# Fitting a nanobody to a mycobacterial DUF3562 protein

How do you cover a greasy patch when its rim is full of charges? That was the problem posed by this site on a DUF3562 domain-containing protein from Mycobacteriaceae, where helices and a connecting loop set phenylalanines and an isoleucine among arginines and glutamates. Hiding nonpolar groups from water is generally favorable, whereas burying a charge without a partner is costly.

All structures and binding outcomes here were computed, not measured.

Target sequence: MIESSERTVIDQVVDRLSAKYPDVPGEQVAHVVNDCYSRFEGRPIREFVPLFVERGARTRLAELSR

Starting nanobody (VHH): EVQVVESGGGLVQPGGSLRLSCAASGFSFSSDKSLLGWYRQAPGNQHERVAIILESGSIDYPDSVKGRFTISRDNAKNTGYLQMNSLKSEDTAVYYCATIVKVARGEYYDYWGQGTQVTVSS

Backbone model:
């Protein structure tokens, strides 16, 4: 059973970062965000996962965007 | 190697106070933009968030401890603290210091100490 509220917040991260990096294709933004998110799979701290996913993804997307 | 180690637990009467310490090594709370958190676990229960402080200074407490517990950190000593006042029997648990630390560009990992026992008993 997928945790819908956490997944929903991660989807919102994708939307925000797509808007912030319009020169990066939307599929690539989603891939980067979901890759960062996958690194928290099974980890016990859940309250700030979207914060750290967004931080990690922003770093990687900034490198892709010129 | 990233490590956090708790200390300061013990036996205390209801209404009493304790201060827990979290000594960090292998990273800097301030320069590595880490989260410092305190979690607790009583037997048979899941981990419960107790207090979180972000590198920005933003602090979060659940209602169960708000007004009684205070999280802080001393960046010069690379040490976090949890001041626990007005302790109740339901605060009895193993308390864990935890952090989320950047380990590579775009990669964050959580690290946990081994825990310190806090027992509140009349």
């Amino acid at each position: 059973m997928i945790e819908s509220s956490e997944r929903t917040v991660i989807d919102q991260v994708v939307d925000r970062l797509s808007a912030k990096y319009p020169d990066v294709p939307g599929e690539q933004v989603a891939h980067v965000v979901n890759d960062c998110y996958s690194r928290f799979e099974g980890r016990p701290i859940r309250e700030f996962v979207p914060l750290f996913v967004e931080r990690g993804a922003r770093t990687r997307l900034a490198e892709l965007s010129r | 190697e990233v490590q956090v180690v708790e200390s300061g637990g013990g036996l205390v009467q209801p209404g009493g106070s304790l201060r827990l310490s979290c000594a960090a090594s292998g990273f800097s709370f301030s320069s590595d933009k880490s989260l410092l958190g305190w979690y607790r676990q009583a037997p048979g229960n899941q981990h419960e968030r107790v207090a979180i402080i972000l590198e920005s200074g933003s602090i979060d407490y659940p209602d169960s401890v708000k007004g009684r517990f205070t999280i802080s950190r001393d960046n010069a000593k690379n040490t976090g603290y949890l001041q626990m006042n007005s302790l109740k029997s339901e605060d009895t648990a193993v308390y864990y210091c935890a952090t989320i630390v950047k380990v590579a560009r775009g990669e964050y990992y959580d690290y946990w100490g081994q825990g310190t026992q806090v027992t509140v008993s009349s």

Residues are numbered sequentially along each chain, without an antibody scheme. Every swap was made in the nanobody, on the best design up to that point, called the parent.

## 1. p.Lys33Asp

The CDR1 swap p.Lys33Asp left predicted affinity essentially unchanged. Lys33 had only grazed the target's Phe52 and Arg55, while Asp33 lay against Arg55 and formed a salt bridge with it. Opposite charges look attractive on paper, but the cost of stripping water from them may have cancelled the gain. The starting design remained the parent.

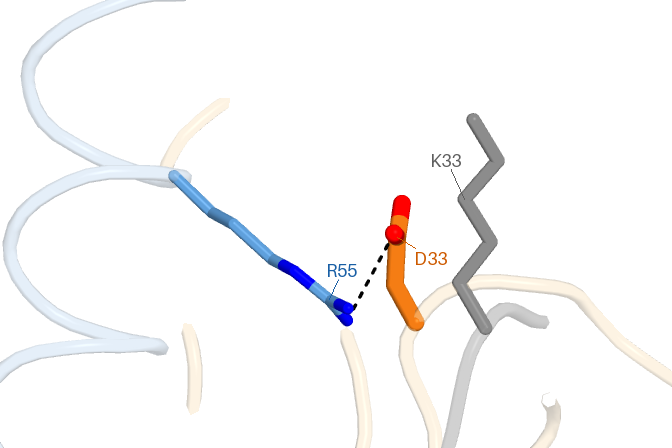
The p.Lys33Asp swap, with the old side chain in gray, the new one in orange and target Arg55 in blue. These views use one predicted model apiece and draw its polar contacts as dashes; the text follows the consensus of the predictions, so the two can differ.

## 2. p.Glu55Gly

In CDR2, p.Glu55Gly was predicted to weaken binding. The nanobody's Glu55 had formed a salt bridge with the target's Arg55, and the variant could not be placed reliably on the target. Glycine removes the carboxylate and loosens the backbone, either of which could account for the loss. Glu55 stayed.

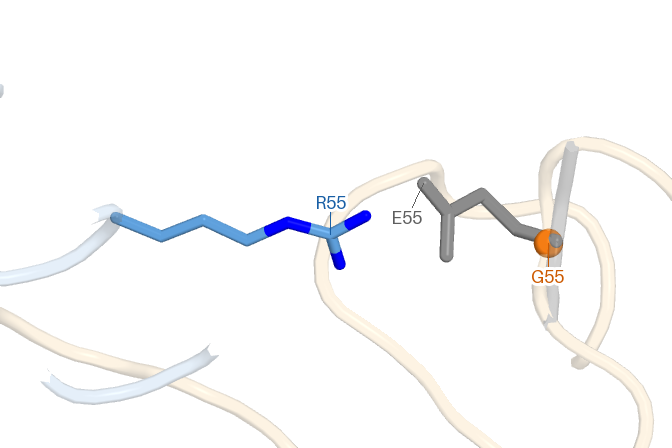
The p.Glu55Gly variant laid onto the parent's pose, with target Arg55.

## 3. p.Leu35Val

Predicted affinity fell with p.Leu35Val in CDR1. Leucine had rested against the target's Phe48 and Phe52, whereas the valine design had no dependable binding geometry. Valine is also nonpolar, but it is shorter and branches closer to the backbone, so it probably could not reach the rings as well. The swap was dropped.

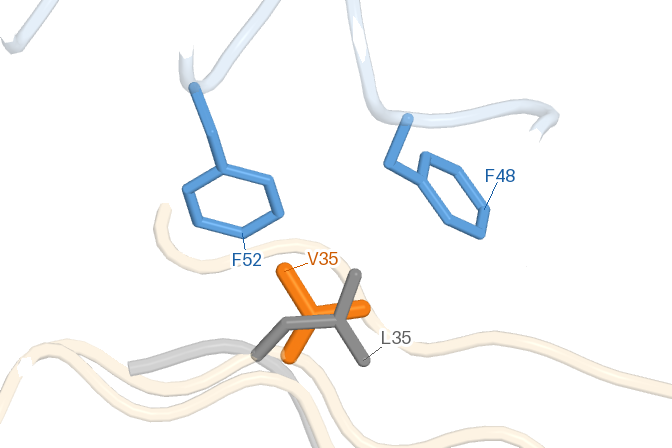
The p.Leu35Val swap beside target Phe48 and Phe52.

## 4. p.Ser58Thr

With p.Ser58Thr in CDR2, the modelled interface improved. Serine had made no consistent contact with the target, while threonine just brushed its Phe48. Threonine keeps the hydroxyl and adds a methyl group, which may have extended the nonpolar cover or steadied the local backbone, though so light a contact is thin evidence. This design became the parent.

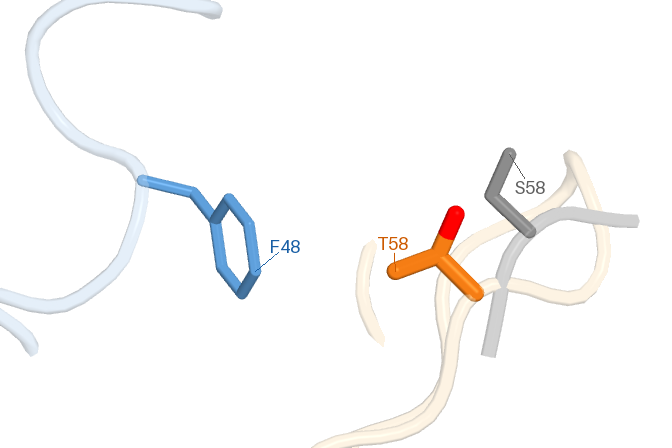
The p.Ser58Thr swap with target Phe48.

## 5. p.Asp110Arg

The charge reversal p.Asp110Arg in CDR3 was predicted to diminish binding sharply. Asp110 had sat against the target's Arg43 and formed a salt bridge with it. With arginine there, no convincing complex emerged. The likely reason is that a compact, complementary acid gave way to a long side chain that would repel Arg43. The parent kept its aspartate.

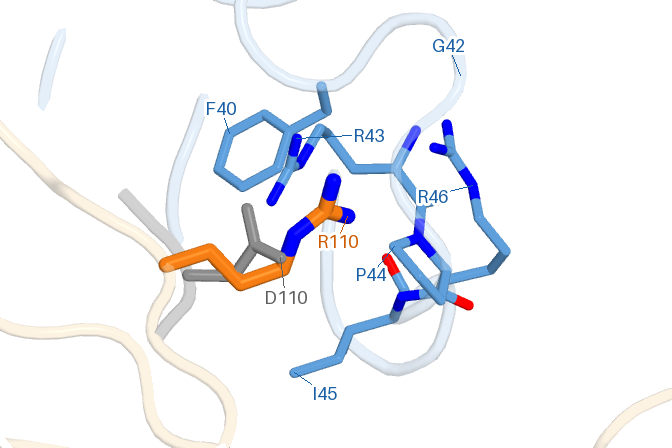
The p.Asp110Arg variant laid onto the parent's pose, with target residues including Phe40, Arg43, Ile45 and Arg46.

## 6. p.Gly106Phe

For p.Gly106Phe, also in CDR3, the predicted effect was strongly negative. Gly106 had skimmed the target's Cys36, Gly56, Thr59 and Arg60, and the variant's placement was uncertain. A backbone running that close to the target probably left no room for a benzyl group. The loop may also have needed a bend that glycine adopts easily. Gly106 was retained.

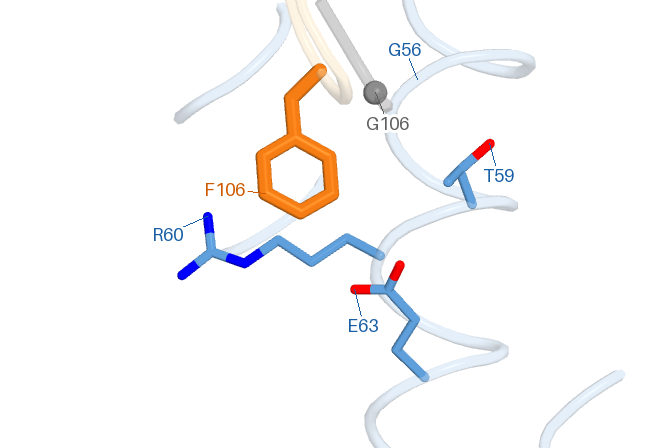
The p.Gly106Phe swap near target Gly56, Thr59, Arg60 and Glu63.

## 7. p.Ile52Leu

The modelled interface deteriorated badly with p.Ile52Leu in CDR2. Ile52 had nestled against the target's Glu47 and Phe48, but the leucine design found no trustworthy fit. The two side chains are isomers with similar hydrophobicity, which points to shape: moving the branch one carbon outward may have spoiled the packing. The parent was unchanged.

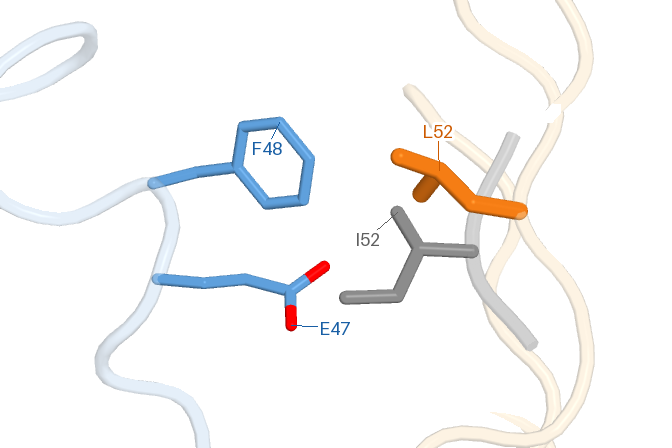
The p.Ile52Leu swap with target Glu47 and Phe48.

## 8. p.Tyr108Val

Predicted affinity fell steeply with the CDR3 swap p.Tyr108Val. The tyrosine had lain across the target's Phe52, Arg55 and Gly56, and valine gave no well-defined complex. A glycine in a helix leaves a shallow hollow that a flat ring can cover, and valine was presumably too short to span it. Tyr108 stayed in place.

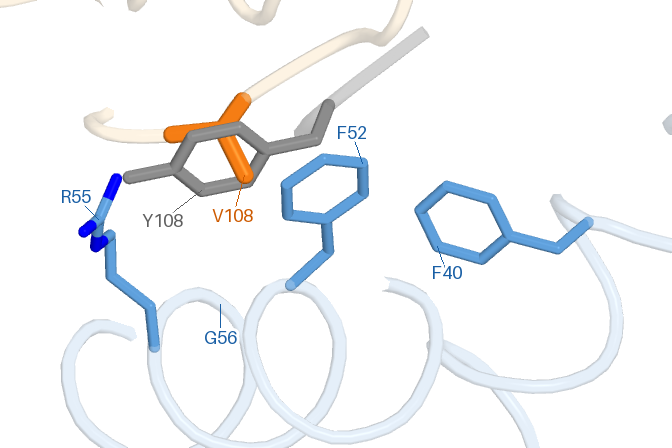
The p.Tyr108Val swap among target Phe40, Phe52, Arg55 and Gly56.

## 9. p.Phe29Leu

In CDR1, p.Phe29Leu was predicted to strengthen binding. Neither residue made lasting contact with the target, and the differences appeared elsewhere. The nanobody's Tyr109 gained a hydrogen bond and packing with target Arg43, while its Lys33 came close to target Arg55, a like-charge pairing that would not normally help.

The smaller side chain may have let the loops settle differently, so any benefit was probably indirect. This design, carrying Leu29 and Thr58, became the parent.

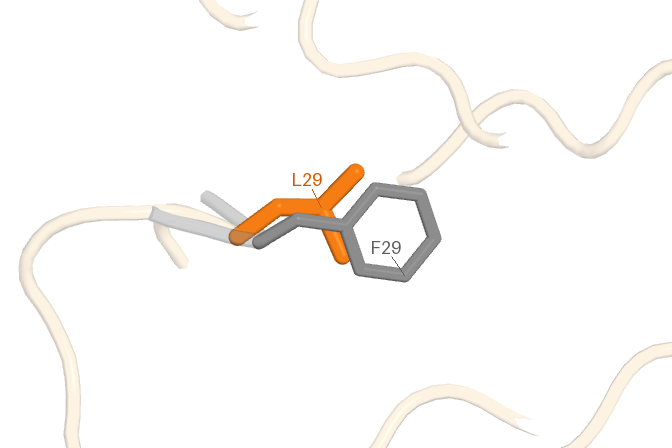
The p.Phe29Leu swap, with no target residue close enough to be drawn.

## 10. p.Tyr108Trp

The swap p.Tyr108Trp was predicted to weaken binding severely. In the parent, Tyr108 still covered the target's Phe52, Arg55 and Gly56, whereas the tryptophan design could not be positioned with any certainty. Aromatic character alone was apparently not enough. Together with the valine result, this suggested a space suited to tyrosine's size and shape, perhaps also to its hydroxyl. Tyrosine was kept.

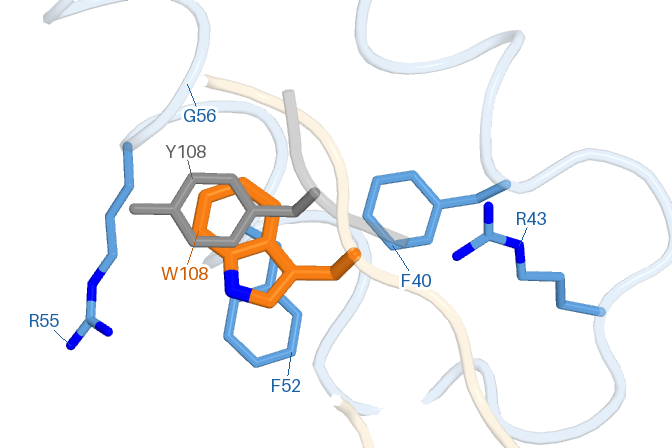
The p.Tyr108Trp swap with target Phe40, Arg43, Phe52, Arg55 and Gly56.

## 11. p.Ile52Phe

With p.Ile52Phe, the predicted effect was heavily negative. Isoleucine's packing against the target's Glu47 and Phe48 gave way to an unresolved binding mode. The ring may simply have been too large, but bulk cannot explain the earlier leucine result. A need for isoleucine's particular shape, branched at the beta carbon, would fit both. The swap was not carried forward.

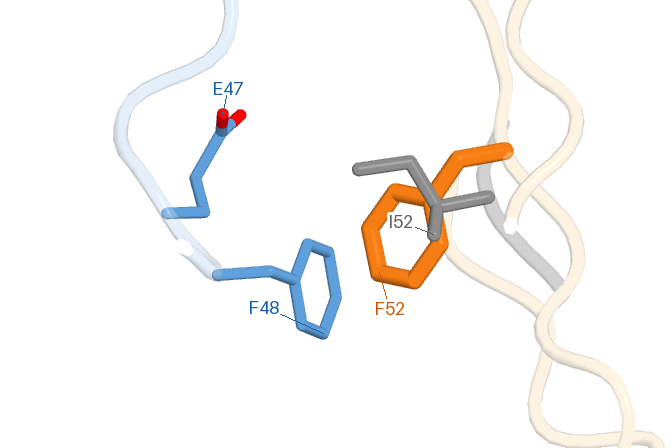
The p.Ile52Phe swap next to target Glu47 and Phe48.

## 12. p.Ala98Ile

At the base of CDR3, p.Ala98Ile made the modelled interface deteriorate markedly. Alanine had been in only glancing contact with the target's Ile45, and the isoleucine design yielded no credible arrangement. A light contact need not mean there is space to fill. The added bulk probably crowded Ile45 or the nanobody residues surrounding it. Ala98 remained.

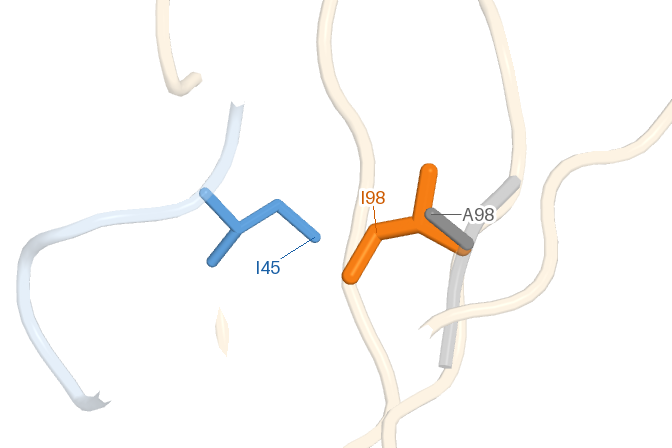
The p.Ala98Ile swap with target Ile45.

## 13. p.Ser34Tyr

The CDR1 swap p.Ser34Tyr was predicted to boost binding. Like the serine before it, Tyr34 only brushed the target's Phe52 and Arg55, and elsewhere the nanobody's Tyr109 lost its packing against target Arg43. These contacts did not explain the gain, although a larger ring might have supported the neighboring loops. Tyr34 joined Leu29 and Thr58 in the new parent.

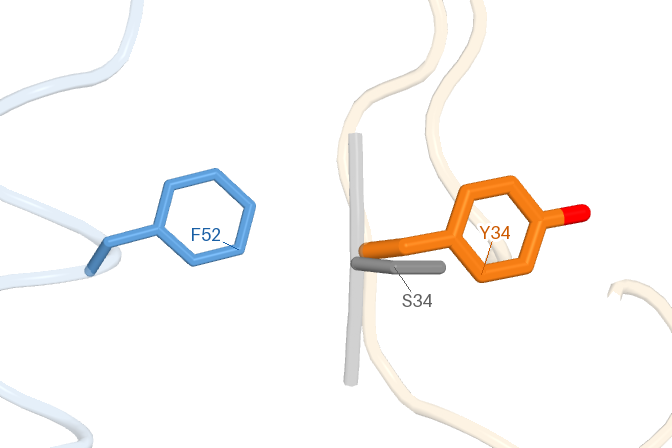
The p.Ser34Tyr swap beside target Phe52.

## 14. p.Ala104Ser

Predicted affinity held about level with p.Ala104Ser in CDR3. Neither side chain engaged the target consistently, so a small polar group was plausibly easy to accommodate. The adjacent Arg105 gained packing against the target's Glu63, but that brought no clear overall benefit, and the parent kept Ala104.

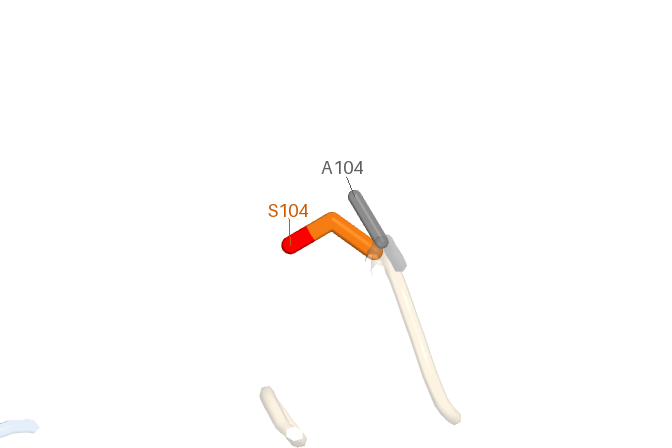
The p.Ala104Ser swap, with no target residue near enough to show.

## 15. p.Tyr109Asp

In CDR3, p.Tyr109Asp was predicted to diminish binding greatly. Tyr109 had made only light contact with the target's Arg39 and Arg43 in this parent. An acid might seem a natural partner for them, yet the variant had no reliable docked position. The ring may have been supporting the loop, or another negative charge near the nanobody's Glu107 and Asp110 may have disturbed it. The swap was set aside.

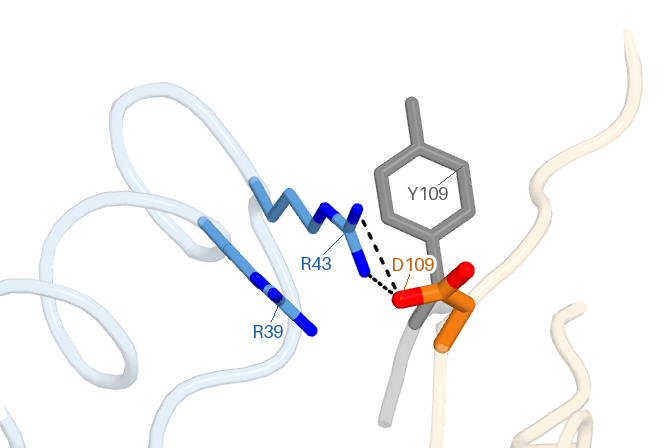
The p.Tyr109Asp swap with target Arg39 and Arg43.

## 16. p.Leu54Phe

With p.Leu54Phe in CDR2, predicted affinity fell a long way. Leu54 had fitted against the target's Phe48 and Phe52, while the phenylalanine design settled into no clear orientation. Adding a ring to an aromatic cluster helps only if the geometry allows it, and this larger, flatter group probably did not fit. Leu54 was kept.

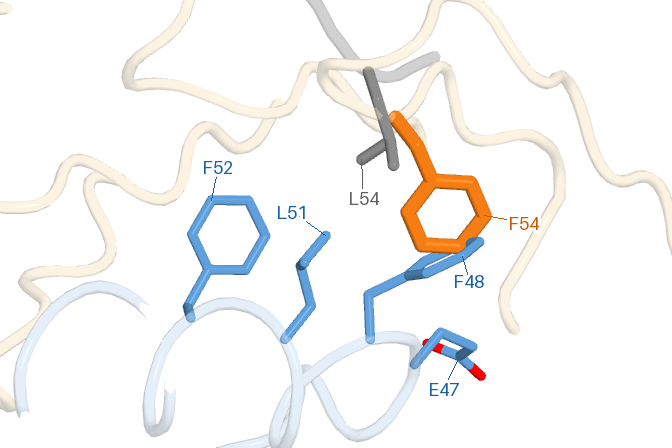
The p.Leu54Phe variant laid onto the parent's pose, with target Glu47, Phe48, Leu51 and Phe52.

## The resulting nanobody

The best overall was design 13, which carried p.Phe29Leu/p.Ser34Tyr/p.Ser58Thr. Its predicted binding was far better than that of the starting nanobody, although confidence in the modelled interface was only moderate.

Final sequence: EVQVVESGGGLVQPGGSLRLSCAASGFSLSSDKYLLGWYRQAPGNQHERVAIILESGTIDYPDSVKGRFTISRDNAKNTGYLQMNSLKSEDTAVYYCATIVKVARGEYYDYWGQGTQVTVSS

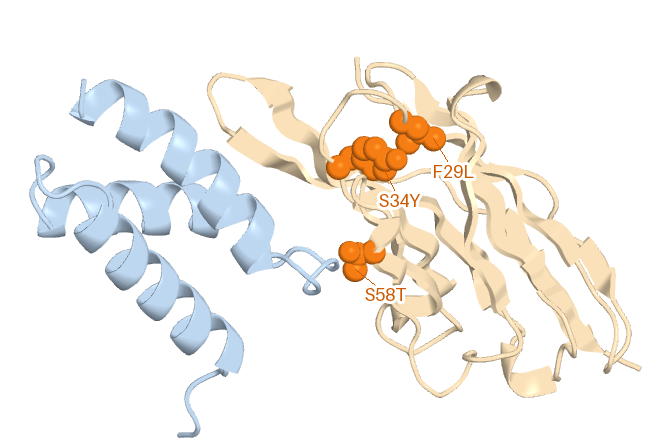
The whole final complex, with the target in pale blue, the nanobody in pale orange and the side chains changed by p.Phe29Leu/p.Ser34Tyr/p.Ser58Thr as orange spheres.

## What this target wants from a binder

The predictions favored closely fitted nonpolar side chains over the target's Phe48 and Phe52: leucine at nanobody positions 35 and 54, isoleucine at 52 and tyrosine at 108. The nanobody's Ile100 also covered target Phe40, Ile45 and Phe52. From the framework, Trp112 lay against target Pro44 and Ile45, while Tyr39 and Arg49 gave target Glu47 a hydrogen bond and a salt bridge, respectively. Ile100 and these framework residues were never varied, so their preferences remained untested.

Around the rim, the models favored acids at nanobody positions 55 and 110, facing target Arg55 and Arg43. The nanobody's Glu107 and Arg105, also never varied, paired with target Arg39 and Glu63. An extra salt bridge from position 33 brought no clear gain.

The predictions argued against removing or reversing the charges at 55 and 110, reshaping the central hydrophobic residues even conservatively, putting bulk at Ala98 or Gly106, and trading Tyr109 for aspartate. They favored leaving that core intact and using Leu29, Tyr34 and Thr58, all at positions with little or no direct contact with the target.